Designing a minibinder for peptide-methionine (R)-S-oxide reductase

The target is peptide-methionine (R)-S-oxide reductase from Mesangiospermae.

Target sequence: MAAAAATGSVQKGEEEWRAVLSPEQFRILRQKGTEYPGTGEYVDFNKEGIYGCAGCKTPLYKSTTKFNAGCGWPAFFDGIPGAITRTVDPDGRRIEINCAACGGHLGHVFKGEGFGTPTDERHCVNSVSLKFSPAEPSL

Starting binder sequence: QEFIERLENGDEEAFEELRRIMVEKGLLNIRKLRAFVRREVREYGRRHGLSEDDVEELIERVQWVLMYVFFPP

Here is the predicted structure of the unmutated complex.
Amino acid sequence: MAAAAATGSVQKGEEEWRAVLSPEQFRILRQKGTEYPGTGEYVDFNKEGIYGCAGCKTPLYKSTTKFNAGCGWPAFFDGIPGAITRTVDPDGRRIEINCAACGGHLGHVFKGEGFGTPTDERHCVNSVSLKFSPAEPSL
Amino acid sequence: QEFIERLENGDEEAFEELRRIMVEKGLLNIRKLRAFVRREVREYGRRHGLSEDDVEELIERVQWVLMYVFFPP
């Protein structure tokens, strides 16, 4: 099973990130941008596997925690242990979630919405911040 | 101009008005906001004689705008 990388284990300068990320990945992961709702690759995506950070490849979410929130972005009720860090936004209203390894912006987590999931949390994540790896067959 | 129309058009004052309503009525999550929007748009549709199909279409457009404004990732 996937394991989270240590916090801060992936450090790159801005020019290094621009060299390995698409412009849209950079805008979202490094500049805290937001993809338009309903446009992301993983909004209506149901395959089994692991969602990693699009920038540093660190495993972030298992497909088993993905659920349909109807919000226009992929939603997860829990991250892989140690994979996600949280920061209260400057205005105090929302809680940003980041890749622990590289600090890449993922989105925000919302609590107490009553979706009936085990955590009662919704990690609302930009698809562009993620890269899916399918579950491999095993013997 | 109707409140629903102002929201659909991206009127910043309408967004601030909605934010105050959301705090007052405890609508600070997407499930409650969506229910509120459905109710308001259906009432708007009745006042303006919209078909059921037109009402559902408007609900969807307004909800997408509001998800982007109030609950983006």
């Amino acid at each position: 099973m996937a394991a989270a990388a240590a916090t801060g284990s992936v450090q790159k300068g801005e020019e290094e990130w621009r060299a390995v990320l698409s412009p849209e990945q950079f805008r979202i992961l490094r500049q805290k941008g937001t993809e338009y709702p309903g446009t992301g690759e993983y909004v209506d995506f149901n395959k089994e596997g692991i969602y990693g950070c699009a920038g540093c490849k660190t495993p972030l979410y298992k497909s088993t925690t993905k659920f349909n929130a109807g919000c226009g972005w992929p939603a997860f009720f829990d991250g892989i242990p140690g994979a996600i860090t949280r920061t209260v936004d400057p205005d105090g209203r929302r809680i940003e979630i980041n890749c622990a390894a590289c600090g890449g912006h993922l989105g925000h987590v919302f609590k107490g919405e009553g979706f009936g999931t085990p955590t009662d949390e919704r990690h609302c994540v930009n698809s562009v911040s993620l890269k899916f790896s399918p579950a491999e067959p095993s013997l | 101009q109707e409140f629903i129309e102002r929201l659909e058009n991206g009127d910043e004052e309408a967004f601030e008005e909605l934010r105050r309503i959301m705090v007052e009525k405890g609508l600070l999550n997407i499930r409650k906001l969506r229910a509120f929007v459905r109710r308001e748009v259906r009432e708007y549709g009745r006042r303006h004689g919209l078909s059921e199909d037109d009402v559902e279409e408007l609900i969807e457009r307004v909800q997408w705008v509001l998800m982007y404004v109030f609950f983006p990732p």

All structures here are models, so every effect on binding is a prediction rather than a measurement.

Trial 1. The starting binder is the first reference, the design against which a change is judged. Its tryptophan 64, in helix 4, lies against the target's Pro37, Gly38 and Gly72 and is changed to tyrosine. Computed binding goes up, and this variant becomes the reference. Tyr64 keeps the same partners, while the binder's Arg34 loses a hydrogen bond to the backbone of target Ala69. A smaller ring may fit this proline and glycine surface more easily, though the contacts do not establish why.

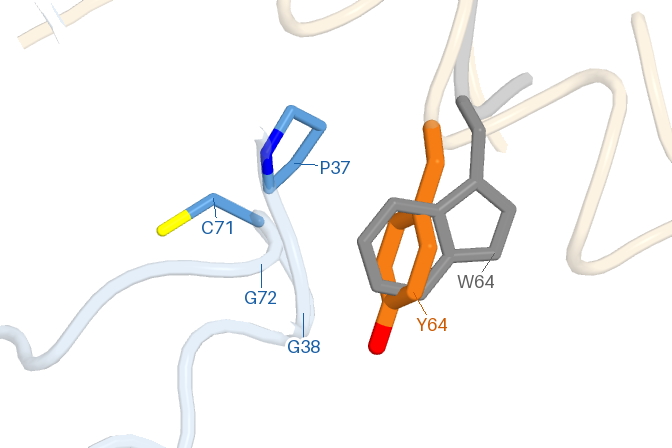
Tryptophan 64 to tyrosine beside target Pro37, Gly38, Cys71 and Gly72, with the old side chain gray, the new one orange and target residues blue. Dashes in these pictures mark polar contacts in a single prediction; the text goes by what most predictions agree on, which may be fewer bonds.

Trial 2. In the binder's C-terminal loop, phenylalanine 71 rests on target Phe110 and is changed to tyrosine. The variant ranks worse and is set aside. The new ring still meets Phe110, and the binder's Arg19 moves away from the like charge of target Arg93. Neither observation explains the decline, although the added hydroxyl may carry a cost in this setting.

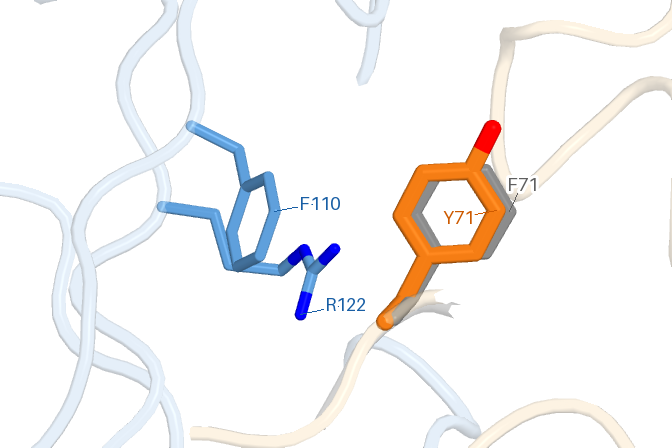
Phenylalanine 71 to tyrosine, with target Phe110 and Arg122.

Trial 3. Two binder residues change together: tyrosine 64 to methionine and proline 72 to lysine. The tyrosine covers target Pro37, Gly38 and Gly72, and the proline's backbone forms a hydrogen bond with target Arg94. The predicted effect is strongly negative, and the pair is dropped. The model no longer places the binder reliably. Losing a flat ring, loosening the tail or bringing a positive charge near Arg94 could each contribute.

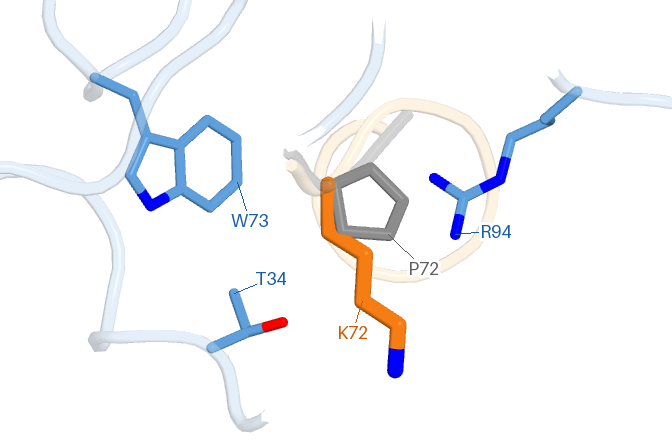
Proline 72 to lysine, with target Thr34, Trp73 and Arg94.

Trial 4. Helix 3 of the binder receives isoleucine 30 to glutamate and arginine 34 to glutamine. The isoleucine touches target Ala69, Phe115 and Arg122, while the arginine lies against target Gly70 and hydrogen-bonds to its backbone. Computed binding goes down sharply, so the reference stands. Glu30 meets target Cys71, Phe115 and Arg122, forming a salt bridge with the last. Its backbone bonds to target Glu113, but the two like charges are close. Gln34 bonds to the backbone of Ala69 and Gly70. Placing a carboxylate in a partly nonpolar site beside another acid may cost more than the salt bridge repays, though this trial cannot separate the changes.

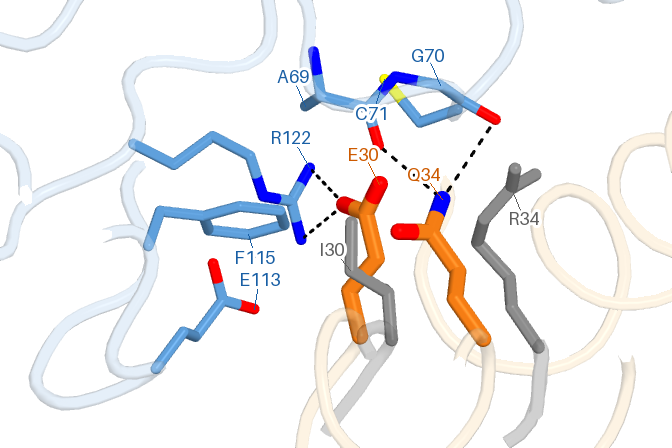
Isoleucine 30 to glutamate and arginine 34 to glutamine, with target Ala69, Gly70, Cys71, Glu113, Phe115 and Arg122.

Trial 5. The sole change is isoleucine 30 to leucine, at the binder position that touches target Ala69, Phe115 and Arg122. It is expected to reduce affinity and is not kept. Leu30 trades those partners for target Cys71, and the neighboring binder Asn29 loses contact with target Glu113. The two side chains are equal in size but branch at different carbons, which in this reference may shift how the start of helix 3 sits.

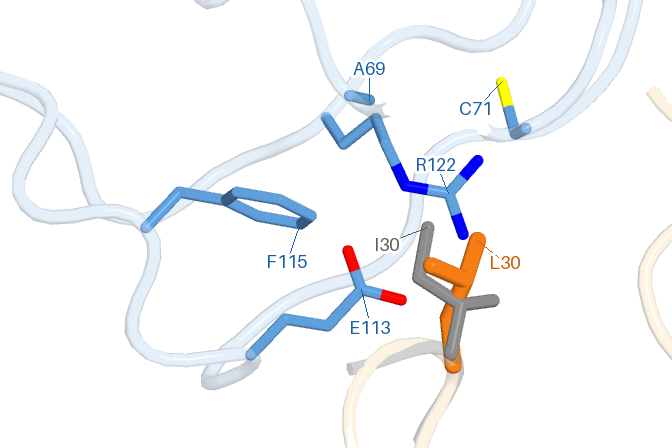
Isoleucine 30 to leucine, with target Ala69, Cys71, Glu113, Phe115 and Arg122.

Trial 6. The binder takes leucine 28 to aspartate and methionine 67 to alanine. The leucine, in the loop before helix 3, has no lasting contact with the target; the methionine, in helix 4, touches target Cys71 and Trp73. This design ranks better, and both changes enter the reference. Asp28 stays clear of the target, Ala67 still meets Trp73, and the binder's Tyr64 now reaches Cys71. Binder Arg19 also leaves the vicinity of target Arg93. A short side chain may let helix 4 settle more snugly, while aspartate may suit an exposed loop, but neither change can be credited alone.

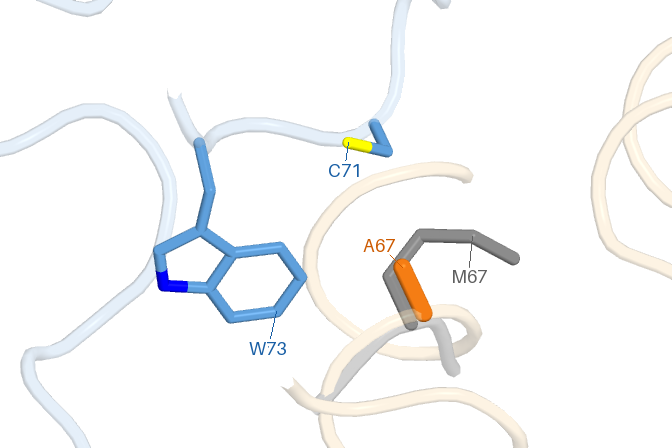
Methionine 67 to alanine, with target Cys71 and Trp73.

Trial 7. Asparagine 9 to alanine, in the binder's first helix, is paired with isoleucine 30 to leucine. The asparagine lies outside the interface, and the isoleucine touches target Phe115 and Arg122. The pair ranks far worse and is discarded. Leu30 retains both partners, adds target Cys71 and forms a backbone hydrogen bond with target Glu113. Binder Arg34 bonds to the backbone of target Ala69, and binder Pro72 leans on target Arg94. These added contacts leave the large loss unexplained.

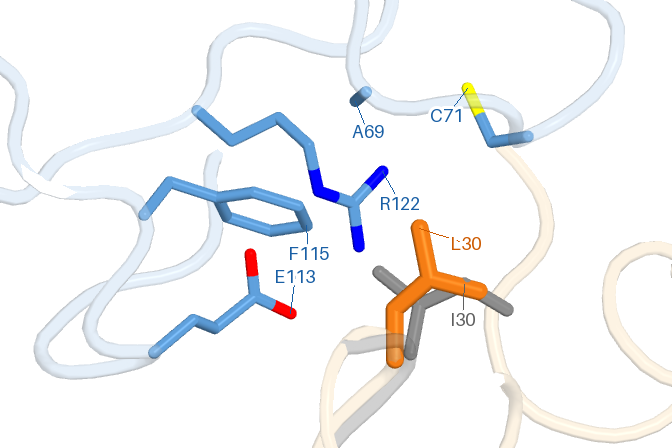
Isoleucine 30 to leucine, with target Ala69, Cys71, Glu113, Phe115 and Arg122.

Trial 8. The binder's phenylalanine 71, whose ring meets target Phe110, is changed to glutamine. Computed binding goes down steeply, and phenylalanine is retained. No dependable bound arrangement emerges for the variant. A flexible, polar amide is probably a poor substitute for an aromatic ring against the nonpolar face of Phe110.

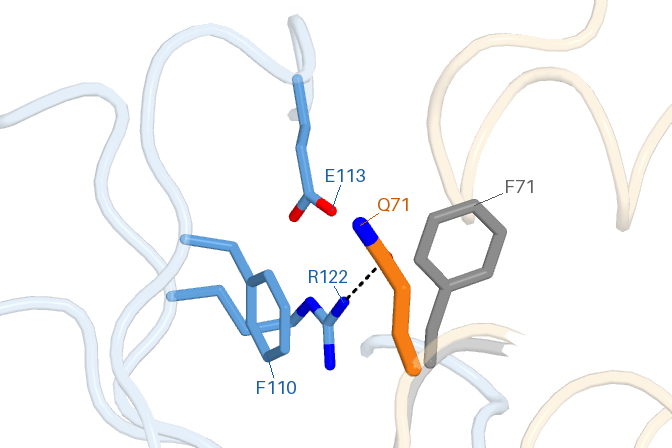
Phenylalanine 71 to glutamine, with target Phe110, Glu113 and Arg122.

Trial 9. In helix 4 of the binder, tyrosine 68 spans target Thr34, Tyr36, Pro37 and Trp73 and is changed to valine. The predicted effect is negative, leaving the reference in place. Val68 reaches only Pro37 and Trp73. Binder Pro73 loses target Asn126, although binder Ile30 gains target Cys71. Valine seems too short to cover the stretch of target loop that tyrosine does, and it is also less suited to a helix.

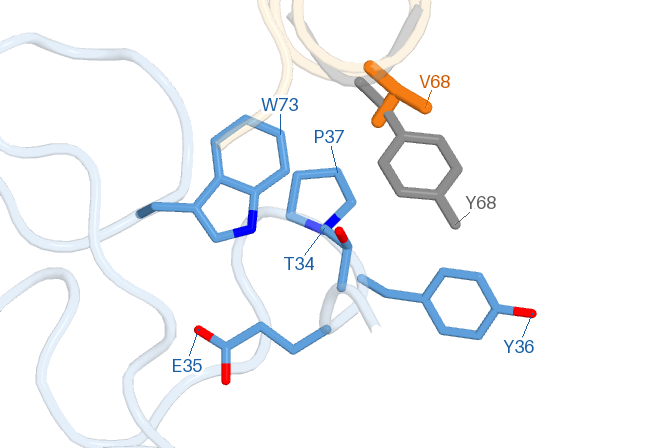
Tyrosine 68 to valine, with target Thr34, Glu35, Tyr36, Pro37 and Trp73.

Trial 10. Neighboring binder residues change: isoleucine 30 to leucine and arginine 31 to tyrosine. The isoleucine touches target Phe115 and Arg122. The arginine lies along target Gly114 and Phe115 and hydrogen-bonds to the backbone of target Glu113 and Gly114. The combination is expected to reduce affinity greatly and is not adopted. Tyr31 touches Glu113, Gly114 and Phe115 but forms neither bond. Leu30 adds target Cys71 and a backbone bond to Glu113, and binder Arg34 now touches and bonds to target Ala69. Arginine is well equipped to donate hydrogen bonds to backbone carbonyls, so its removal is a plausible cause, but leucine may share the responsibility.

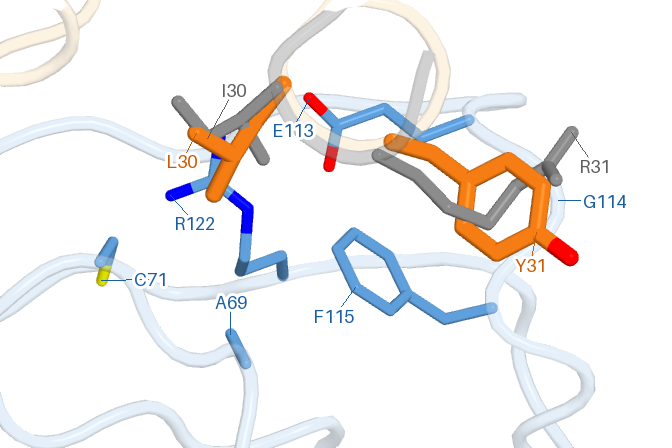
Isoleucine 30 to leucine and arginine 31 to tyrosine, with target Ala69, Cys71, Glu113, Gly114, Phe115 and Arg122.

Trial 11. Just before helix 3, the binder's asparagine 29 touches target Glu113 and is changed to glutamine. The variant ranks far worse, so asparagine stays. The position of the binder on the target becomes uncertain. Asparagine often caps the start of a helix, a job the longer glutamine does poorly, so the loss may arise in the binder's own structure.

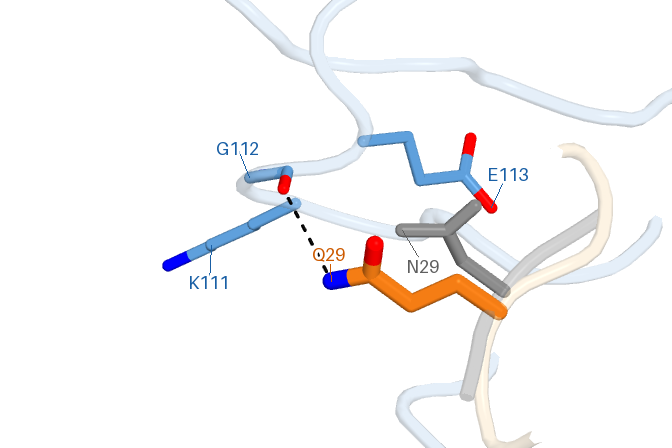
Asparagine 29 to glutamine, with target Lys111, Gly112 and Glu113.

Trial 12. The binder receives tyrosine 68 to phenylalanine and proline 72 to leucine. The tyrosine contacts target Thr34, Tyr36, Pro37 and Trp73, and the proline's backbone bonds to target Arg94. Computed binding goes down by a wide margin, and neither change is kept. The complex cannot be modeled with confidence. As in trial 3, the proline is gone, which hints that its rigidity shapes the tail. Both trials include a second change, however, and here the missing hydroxyl could also matter.

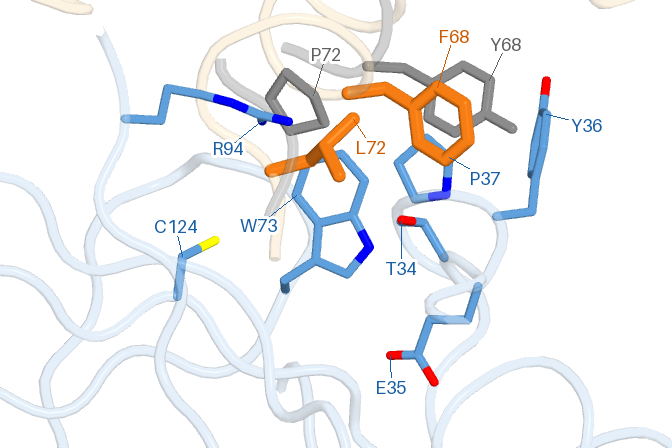
Tyrosine 68 to phenylalanine and proline 72 to leucine, with target Thr34, Glu35, Tyr36, Pro37, Trp73, Arg94 and Cys124.

Trial 13. The binder's arginine 34, which in the current reference only grazes target Ala69 and Gly70, is changed to glutamine. This is expected to enhance affinity, and the variant becomes the reference. Gln34 hydrogen-bonds to the backbone of both residues, and binder Ile30 gains contact with target Cys71. A shorter, neutral amide seems better matched to this exposed backbone. The result also points to Glu30 as the likelier source of the loss in trial 4, although the reference was different then.

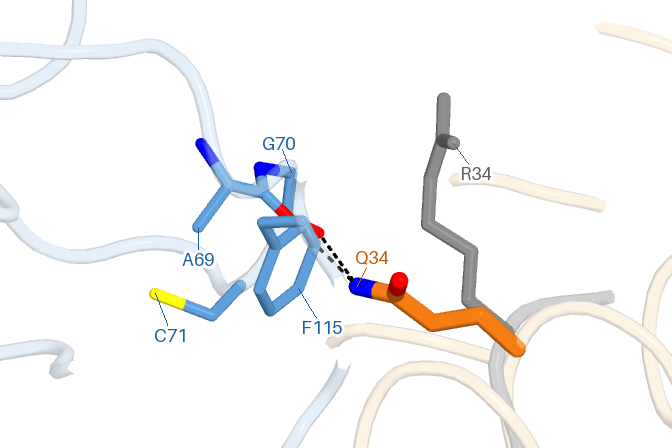
Arginine 34 to glutamine, with target Ala69, Gly70, Cys71 and Phe115.

Trial 14. Phenylalanine 71 to tyrosine is tried on the new reference, where the binder's ring still rests on target Phe110. Computed binding is about the same, and the change is not taken up. Tyr71 preserves the contact. Read with trials 2 and 8, this suggests that the aromatic ring is what matters, while the hydroxyl is neutral or costly depending on the rest of the binder.

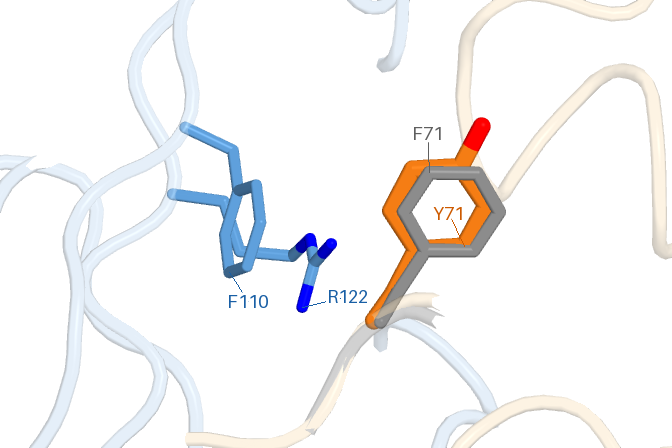
Phenylalanine 71 to tyrosine, with target Phe110 and Arg122.

Trial 15. Glutamate 24 to arginine, in the binder's second helix, accompanies isoleucine 30 to leucine. The glutamate lies off the interface; the isoleucine touches target Cys71, Phe115 and Arg122, and its backbone bonds to target Glu113. The predicted effect is neutral, so the reference is unchanged. Leu30 reproduces all these contacts, Arg24 makes no persistent ones, and binder Ala67 gains Cys71. Leucine thus appears tolerable in some settings, though whether Gln34 or Arg24 makes the difference here is unresolved.

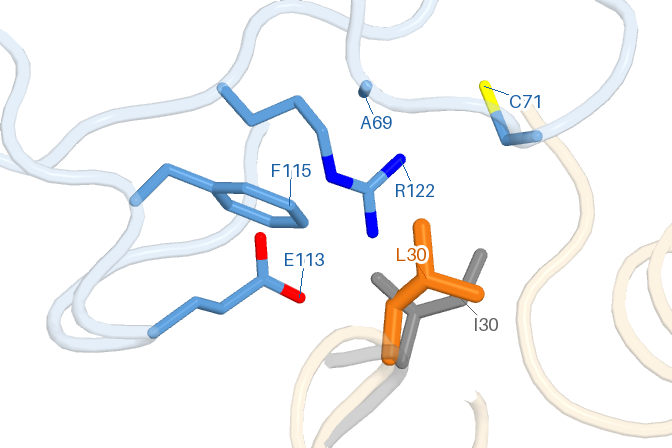
Isoleucine 30 to leucine, with target Ala69, Cys71, Glu113, Phe115 and Arg122.

Trial 16. In helix 4 of the binder, glutamate 60 makes no regular contact with the target and is changed to arginine. The variant ranks about level with the reference and is not carried forward. Arg60 also stays apart from the target, which probably explains why reversing the charge matters so little.

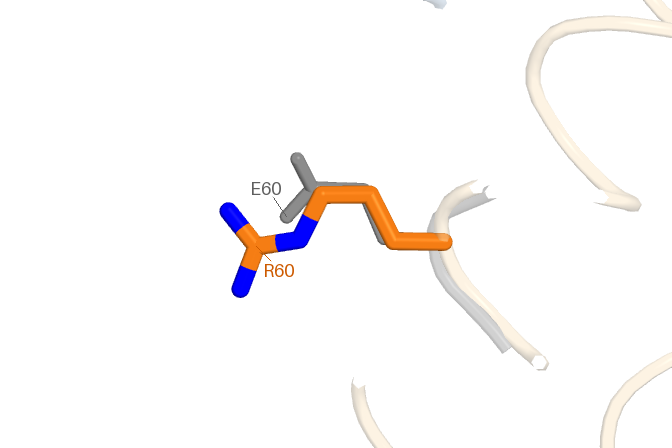
Glutamate 60 to arginine, with no target residue near enough to draw.

Trial 17. The change is glutamine 1 to leucine, at the binder's N-terminus, which does not engage the target. The predicted effect is large and negative, and glutamine remains. Leu1 does not engage the target either, so the contacts offer no explanation. An indirect effect on the modeled fold or placement is possible.

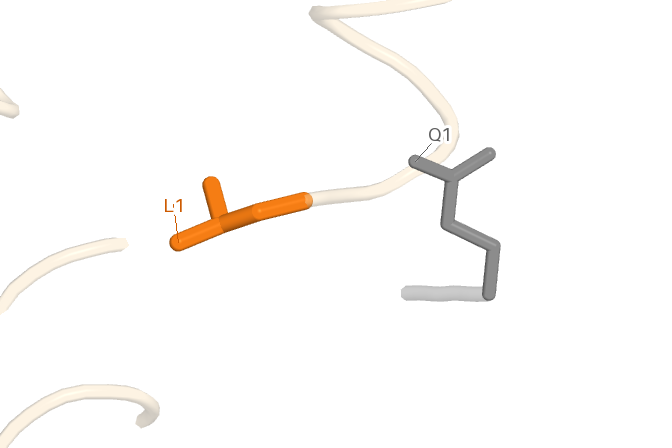
Glutamine 1 to leucine, with the old binder laid onto the new pose and no target residue near enough to draw.

Trial 18. The binder's arginine 61, in helix 4 and without a consistent target partner, is changed to glutamine. Affinity is expected to stay much the same, and the reference holds. Gln61 finds no partner either. Both residues are polar and comfortable in a helix, so the exchange probably disturbs little.

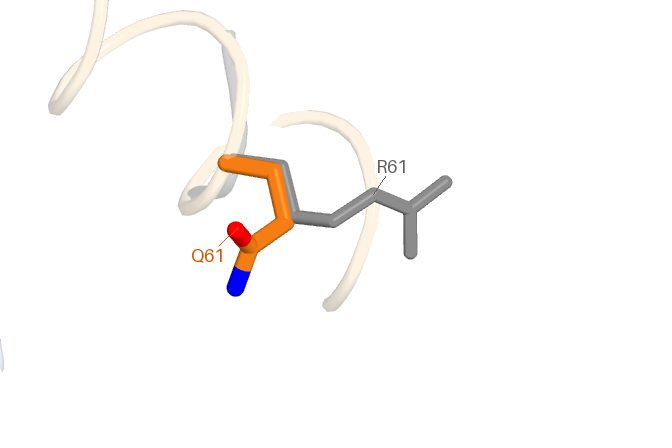
Arginine 61 to glutamine, with no target residue near enough to draw.

Trial 19. In the binder's first helix, glutamate 8 sits outside the interface and is changed to tyrosine. Computed binding hardly moves, and the change is left out. Tyr8 makes no lasting contact with the target, so its ring presumably has no surface there to cover.

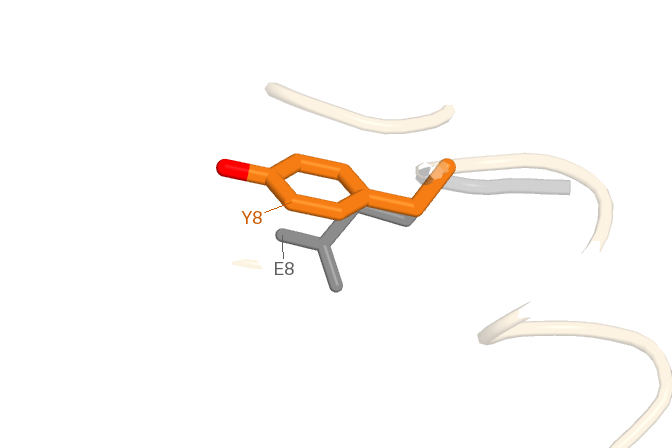
Glutamate 8 to tyrosine, with no target residue near enough to draw.

The best design overall is the reference set in trial 13. It carries leucine 28 to aspartate, arginine 34 to glutamine, tryptophan 64 to tyrosine and methionine 67 to alanine. It ranks far better than the starting binder, and its interface is predicted with confidence.

Final binder sequence: QEFIERLENGDEEAFEELRRIMVEKGLDNIRKLQAFVRREVREYGRRHGLSEDDVEELIERVQYVLAYVFFPP

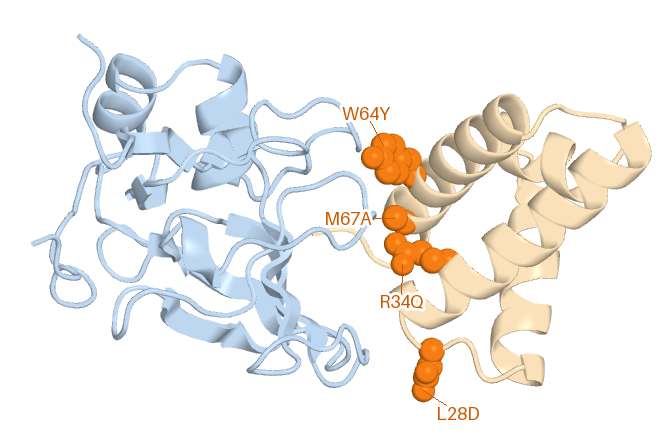
The whole final complex, with the target pale blue, the binder pale orange and the side chains that differ from the start as orange spheres.

Around helix 3, the predictions favor a binder that pairs nonpolar contact with hydrogen bonds to the target's loops. Binder position 29 prefers asparagine to glutamine beside target Glu113. Position 30 suits isoleucine, against target Cys71, Phe115 and Arg122; leucine at best appears in a design that ties, and glutamate looks unfavorable despite its salt bridge. Arginine at 31 bonds to the backbone of target Glu113 and Gly114, and glutamine at 34 to that of target Ala69 and Gly70.

Along helix 4 and the tail, the predictions favor rings. Binder Tyr64 covers target Pro37, Gly38, Cys71 and Gly72, and binder Tyr68 spans target Thr34, Tyr36, Pro37 and Trp73. Between them, alanine at 67 suffices against Trp73, though it was tested only alongside Asp28. Position 71 needs an aromatic side chain for target Phe110, preferably phenylalanine. Binder Pro72 meets target Arg94. Binder Pro73, never varied, nestles among target Thr34, Trp73, Cys124 and Asn126, with a backbone hydrogen bond to target His108.

The predictions argue against shrinking the binder's Tyr68 to valine or exchanging its ring at 71 for an amide and, less directly, against replacing its Arg31 or Pro72. Changes away from the interface bring no computed gain when made alone, and leucine at the N-terminus shows that they can carry a large predicted cost.